The target is a DUF2922 domain-containing protein from Phascolarctobacterium, possibly just one domain of it. Its site combines a largely hydrophobic helix face, neighbouring strands and loops with accessible backbone groups.

Target sequence: MDKELQLVFTTDQAKKKIITVANPREDVTLDEAQAAMQVLIDNPVFDSANGELAEIAEARMHTCTTSELL

Starting minibinder, 77 residues: SDEDDEDIEVDVDDPKLKALGKRIVRVGRRALRKAGMGDKVSNRMLAISFKALVMLMPLMASPDDLAKTIVSAFLPS

Predicted starting complex, target first:
Amino acid sequence: MDKELQLVFTTDQAKKKIITVANPREDVTLDEAQAAMQVLIDNPVFDSANGELAEIAEARMHTCTTSELL
Amino acid sequence: SDEDDEDIEVDVDDPKLKALGKRIVRVGRRALRKAGMGDKVSNRMLAISFKALVMLMPLMASPDDLAKTIVSAFLPS
């Protein structure tokens, strides 16, 4: 039961930047994730080689389950 | 010590959030140094990023994982 929330942004250099939230809540909604992503865009604190965060590209929950085969 | 962590003060009254901010700066610097980016991200940038990235805490089951998320934000893809 491993979960990651992947917040995918497009930067102003037309590159993708992924911020991975470790151990997210199980009940996170798309609206909650996108609201947090918008706040990050509105507060440009990153000055990376990929440029500044510009747009929300995708928010998705990645869930992995490990099952015994025997 | 004041000389070790100038400019990393978080503008909050809550000592839990202030302590979290100092922890994030410490963990973030260590991880960035291991990734070869230790000189590219200052303590000031980490402290400012803490203010913004604290908005990700409501998405988390535990605030202890915020440092990993912040390090992910600074690493190149």

All structures and binding effects here are model predictions, so experiments might show something different.

At the start, binder helix 2 lay against target Val39, Leu40, Val45 and Phe46. In the following loop, binder Leu59 sat among target Leu5, Val28, Glu32, Ala33 and Ala36. Each round made swaps in the best binder so far, which I call the reference.

### Round 1: p.Thr69Gly

Thr69, in binder helix 3, only grazed target Ile19 through Ala22. Predicted engagement of the target by the p.Thr69Gly variant waned, and no reliable pose emerged. Glycine removes the side chain and tends to loosen helices, either of which may have mattered.

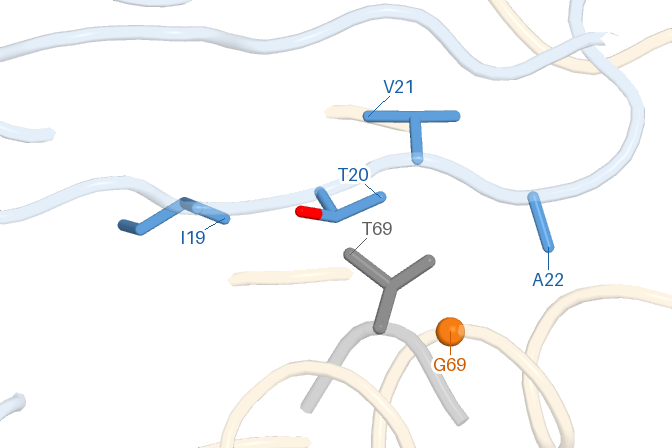
Binder p.Thr69Gly beside target Ile19 through Ala22, with the old side chain gray, the new one orange and target residues blue. These views use one predicted model apiece and draw its polar contacts as dashes; the text goes by what most predictions agree on, which may be fewer bonds.

### Round 2: p.Thr69Glu/p.Ser77Thr

Binder Thr69 skimmed that same strand, while terminal Ser77 had no lasting contact. My guess from the prediction is that this pair weakened binding. The variant could not be placed with confidence. A long, charged glutamate may have suited the strand poorly, though neither swap was tested alone.

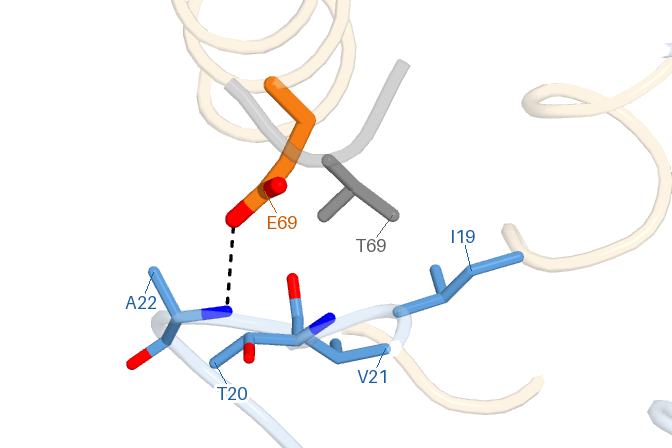
Binder p.Thr69Glu beside target Ile19 through Ala22.

### Round 3: p.Pro58Glu/p.Ala61Ser

In the binder loop, Pro58 and Ala61 hydrogen-bonded through their backbones to target Arg25 and Asn23, respectively. Under these swaps, predicted affinity held steady, so the reference stayed. Both bonds survived, plausibly because they needed no particular side chain. Ser61 added bonds to the backbone of target Asn23 and Pro24, without evident benefit.

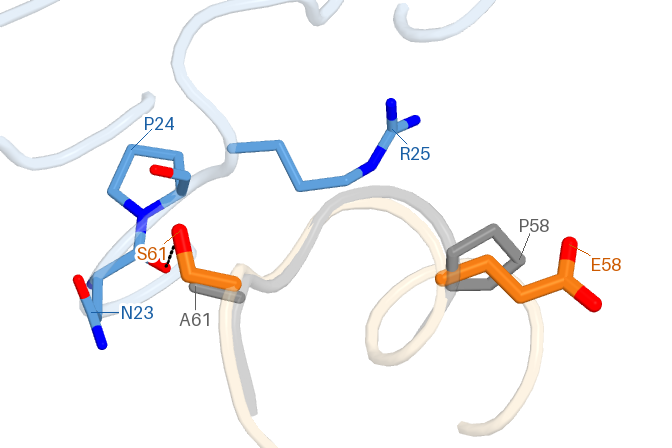
Binder p.Pro58Glu/p.Ala61Ser with target Asn23, Pro24 and Arg25.

### Round 4: p.Phe74Asp/p.Pro76Glu

Neither Phe74 in binder helix 3 nor Pro76 in the tail touched the target consistently. Modelled engagement by this variant waned, leaving no trustworthy pose. The contacts offered no explanation, though replacing two nonpolar residues with acids may have disturbed the binder's own packing.

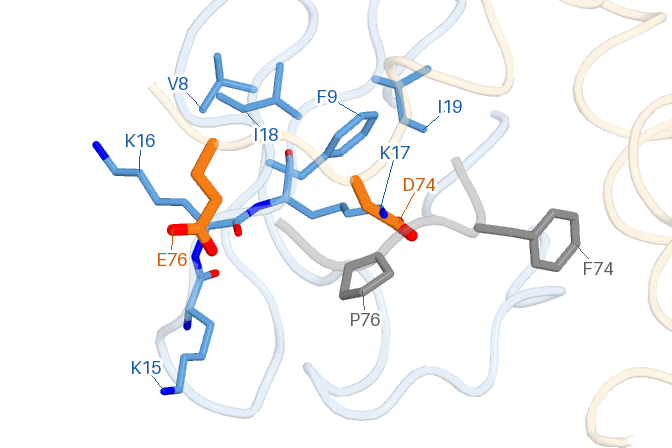
Binder p.Phe74Asp/p.Pro76Glu laid onto the earlier pose, near target Val8, Phe9 and Lys15 through Ile19.

### Round 5: p.Met60Asp

Met60, in the binder loop, rested on target Val21. My guess from the prediction is that p.Met60Asp strengthened binding, and it became the reference.

Asp60 made no stable target contact, but the binder shifted. Its Met45 now met target Val45, its Ile48 reached target Asn43, and its Ala52 moved from target Val45 to Ala36. Binder Met55 and Leu56 left target Val39 and Leu40, respectively. Aspartate prefers water to a hydrophobic surface, so it probably favored a different seating of helix 2.

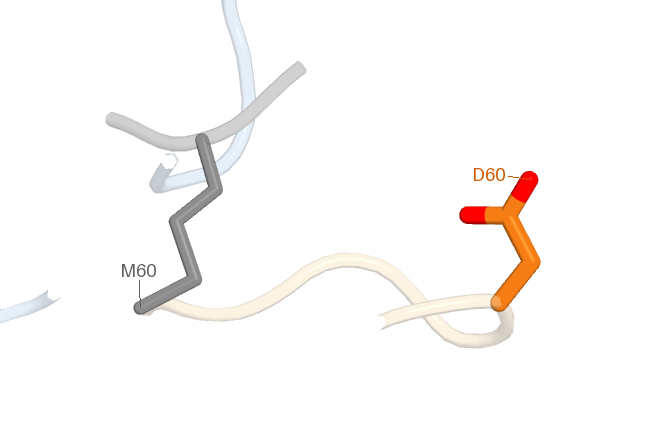
Binder p.Met60Asp, with the old binder laid onto the new pose.

### Round 6: p.Thr69Leu/p.Ser72Thr

Binder Thr69 now leaned on target Val21 and hydrogen-bonded to the Ala22 backbone. Binder Ser72, a turn along helix 3, touched target Thr20 and bonded to its backbone. Under this pair, predicted affinity went down.

Leu69 kept the Val21 contact without the bond, Thr72 lost its hold, and binder Asp65 no longer nestled against target Ala22 and Asn23. This strand seemed to need well-placed hydroxyls, although the swaps' separate effects were unresolved.

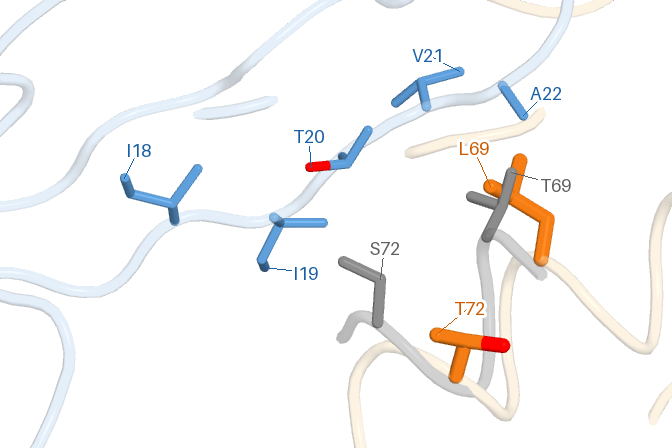
Binder p.Thr69Leu/p.Ser72Thr along target Ile18 through Ala22.

### Round 7: p.Ser49Ala/p.Val71Leu

Ser49 in binder helix 2 brushed target Leu40 and Phe46, and Val71 in binder helix 3 had no regular target partner. Computed engagement by this variant intensified, and both swaps were kept.

Ala49 only grazed Leu40 and Leu71 stayed off the interface, so contacts did not explain the gain. Alanine may have steadied the helix, or leucine may have filled the binder's core better.

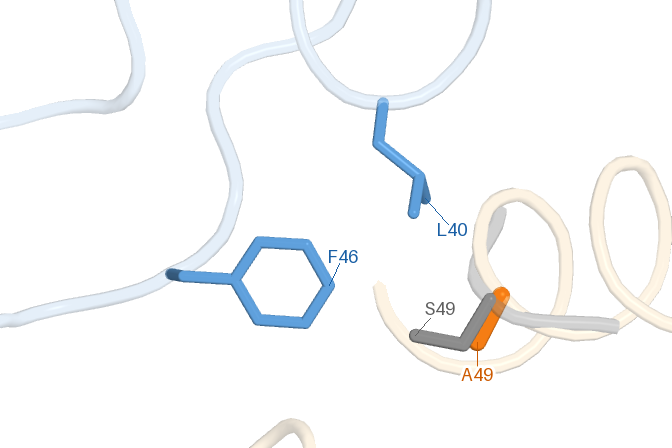
Binder p.Ser49Ala near target Leu40 and Phe46.

### Round 8: p.Arg30Lys

Arg30, in binder helix 1, had no persistent target contact. My guess from the prediction is that p.Arg30Lys left binding unchanged, and it was not kept. Lys30 also stayed clear and preserved the charge, so presumably little changed for the target.

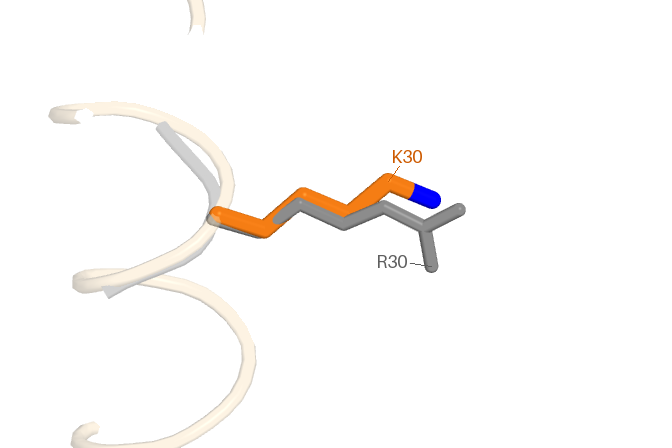
Binder p.Arg30Lys, with no target residue near enough to draw.

### Round 9: p.Met55His

Met55 in binder helix 2 covered target Ala35 and Ala36, and its backbone bonded to target Arg25. Under p.Met55His, modelled affinity held steady, and methionine stayed. His55 kept the bond but lost the packing, suggesting that this side-chain contact contributed little.

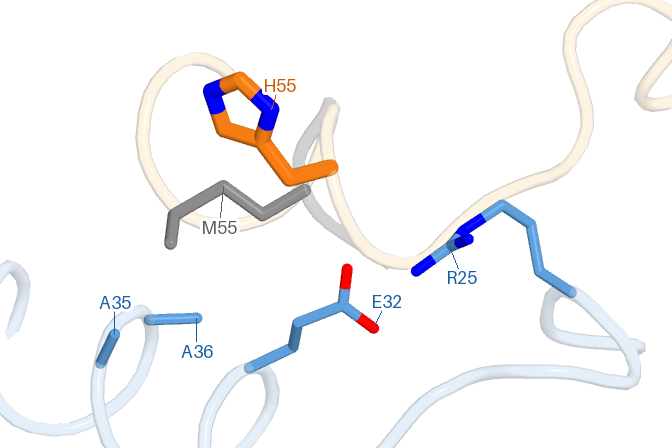
Binder p.Met55His with target Arg25, Glu32, Ala35 and Ala36.

### Round 10: p.Thr69Val

Binder Thr69 still touched target Val21 and bonded to the Ala22 backbone. Predicted engagement by the p.Thr69Val variant waned. Val69 retained the packing but lost the bond, and binder Leu56 slipped off Val21. Valine is nearly threonine's shape, with a methyl replacing the hydroxyl, so this was good evidence that the hydroxyl mattered.

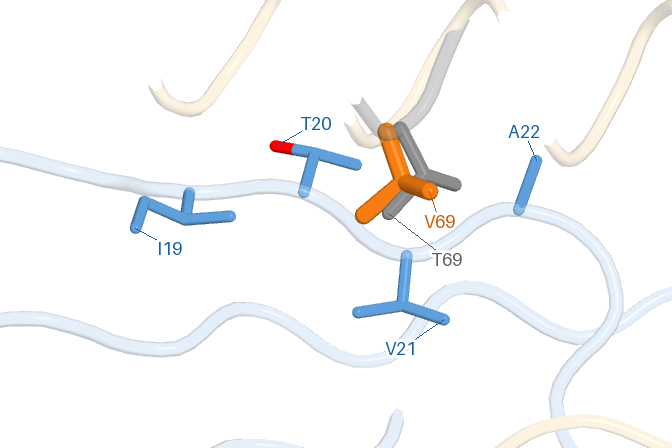
Binder p.Thr69Val beside target Ile19 through Ala22.

### Round 11: p.Leu17Ile/p.Phe74Trp

Leu17 in binder helix 1 lay off the interface, while binder Phe74 now rested on target Phe46. My guess from the prediction is that the pair left binding unchanged, and neither was kept. Ile17 remained uninvolved. Trp74 held Phe46, touched target Val45 and bonded to its backbone. Accommodating the larger ring may have offset those additions.

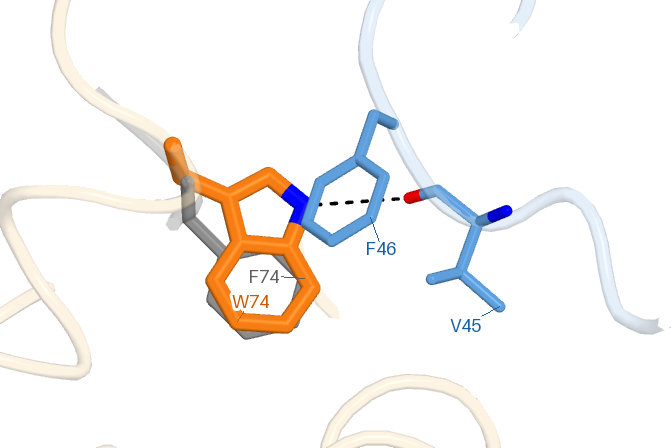
Binder p.Phe74Trp with target Val45 and Phe46.

### Round 12: p.Leu56Val

Leu56 in binder helix 2 occupied much of the pocket where binder Leu59 had begun, touching target Leu5, Val21, Val28, Glu32 and Ala36. It also shared a backbone hydrogen bond with target Arg25. Under p.Leu56Val, computed affinity held steady, and the reference stood.

Val56 lost Glu32 and Ala36 but kept the rest. A smaller hydrophobic residue apparently sufficed while that bond and the remaining nonpolar contacts survived.

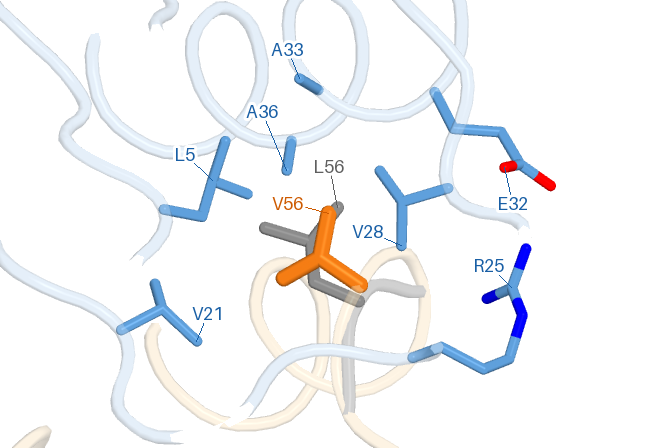
Binder p.Leu56Val among target Leu5, Val21, Arg25, Val28, Glu32, Ala33 and Ala36.

### Round 13: p.Ile48Thr

Ile48 in binder helix 2 lay against target Asn43 and Val45. Predicted engagement by the p.Ile48Thr variant persisted unchanged, so isoleucine stayed. Thr48 kept both partners, although binder Lys51 left target Val39. This partly polar spot probably accepted either branched side chain.

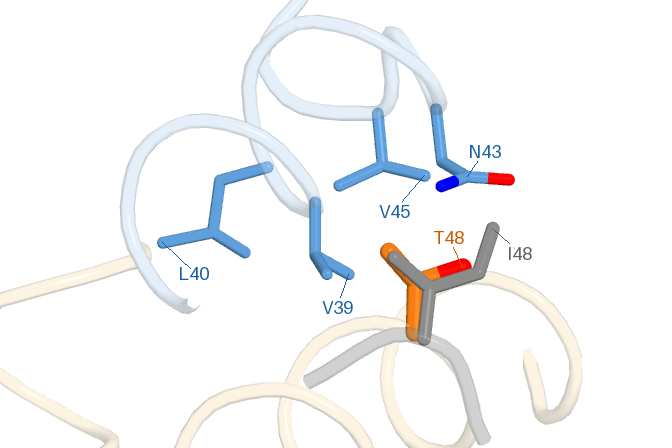
Binder p.Ile48Thr with target Val39, Leu40, Asn43 and Val45.

### Round 14: p.Ala52Leu/p.Phe74Tyr

Ala52 in binder helix 2 fitted against target Ala36, Val39 and Leu40, and binder Phe74 met target Phe46. My guess from the prediction is that these swaps weakened binding.

Leu52 retained only Leu40, whereas Tyr74 still touched Phe46. I suspect leucine was too bulky where the helices approached closely, but a cost from tyrosine's hydroxyl could not be excluded.

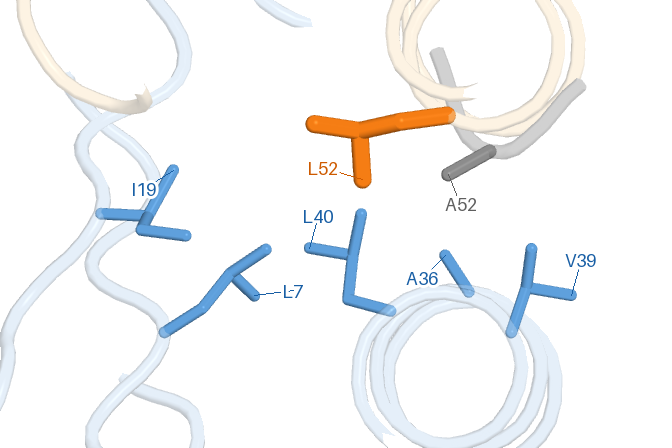
Binder p.Ala52Leu with target Leu7, Ile19, Ala36, Val39 and Leu40.

### Round 15: p.Asp4Glu/p.Ile24Gly

Neither Asp4 in the binder's opening loop nor Ile24 in its helix 1 held any sustained target contact. Under this pair, predicted affinity went up, and the variant became the reference.

Both new residues stayed off the target, but binder Leu56 gained target Leu7 and Ala33. A subtle adjustment of the fold may have seated it deeper. The contacts did not reveal how, or which swap was responsible.

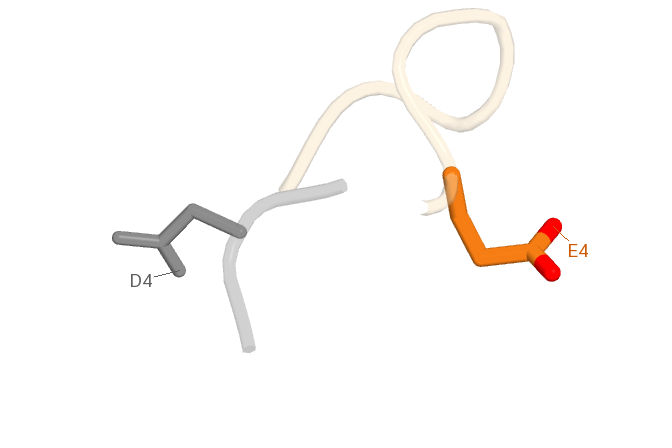
Binder p.Asp4Glu, with the old binder laid onto the new pose.

### Round 16: p.Met45Val/p.Met57Tyr

Met45 in binder helix 2 touched target Val45, and Met57 in the binder loop touched target Val21. Modelled engagement by this variant waned.

Both replacements kept those partners, and new contacts included a salt bridge from binder Lys68 to target Glu4. However, binder Ala52 and Met55 lost target Ala36, and binder Leu56 lost target Leu5. Poorer central packing probably outweighed the additions.

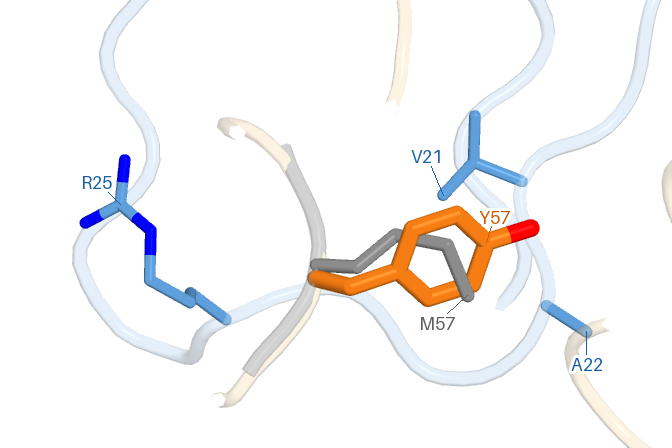
Binder p.Met57Tyr with target Val21, Ala22 and Arg25.

### The design and the site

The best design came from round 15 and was predicted to bind far better than the start. It carried p.Asp4Glu/p.Ile24Gly/p.Ser49Ala/p.Met60Asp/p.Val71Leu. None of these residues contacted the target firmly, so any benefits were probably indirect, and only p.Met60Asp was tested alone.

Final sequence: SDEEDEDIEVDVDDPKLKALGKRGVRVGRRALRKAGMGDKVSNRMLAIAFKALVMLMPLDASPDDLAKTILSAFLPS

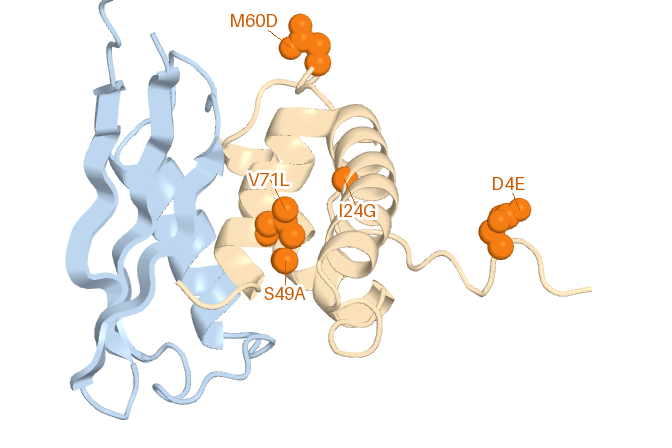
The final complex, with the target pale blue, the binder pale orange and side chains that differ from the start as orange spheres.

The predictions favored a hydrophobic face on binder helix 2. Leu56 filled the pocket around target Leu5, Val21 and Val28, with valine tolerated, while the backbones of binder residues 55 and 56 bonded to target Arg25. A small residue seemed best at binder position 52, facing target Ala36, Val39 and Leu40. Position 48 accepted threonine, 55 accepted histidine, and loop position 60 favored aspartate over methionine.

On helix 3, they favored hydroxyls at binder Thr69 and probably Ser72, bonding to the backbone of target Ala22 and Thr20. Binder Asp65 bonded to target Asn23, and an aromatic ring at 74 covered target Val45 and Phe46. The predictions argued against removing the Thr69 hydroxyl and, less certainly, against bulk at 52, acids at 74 and 76, or trading central packing for peripheral polar contacts.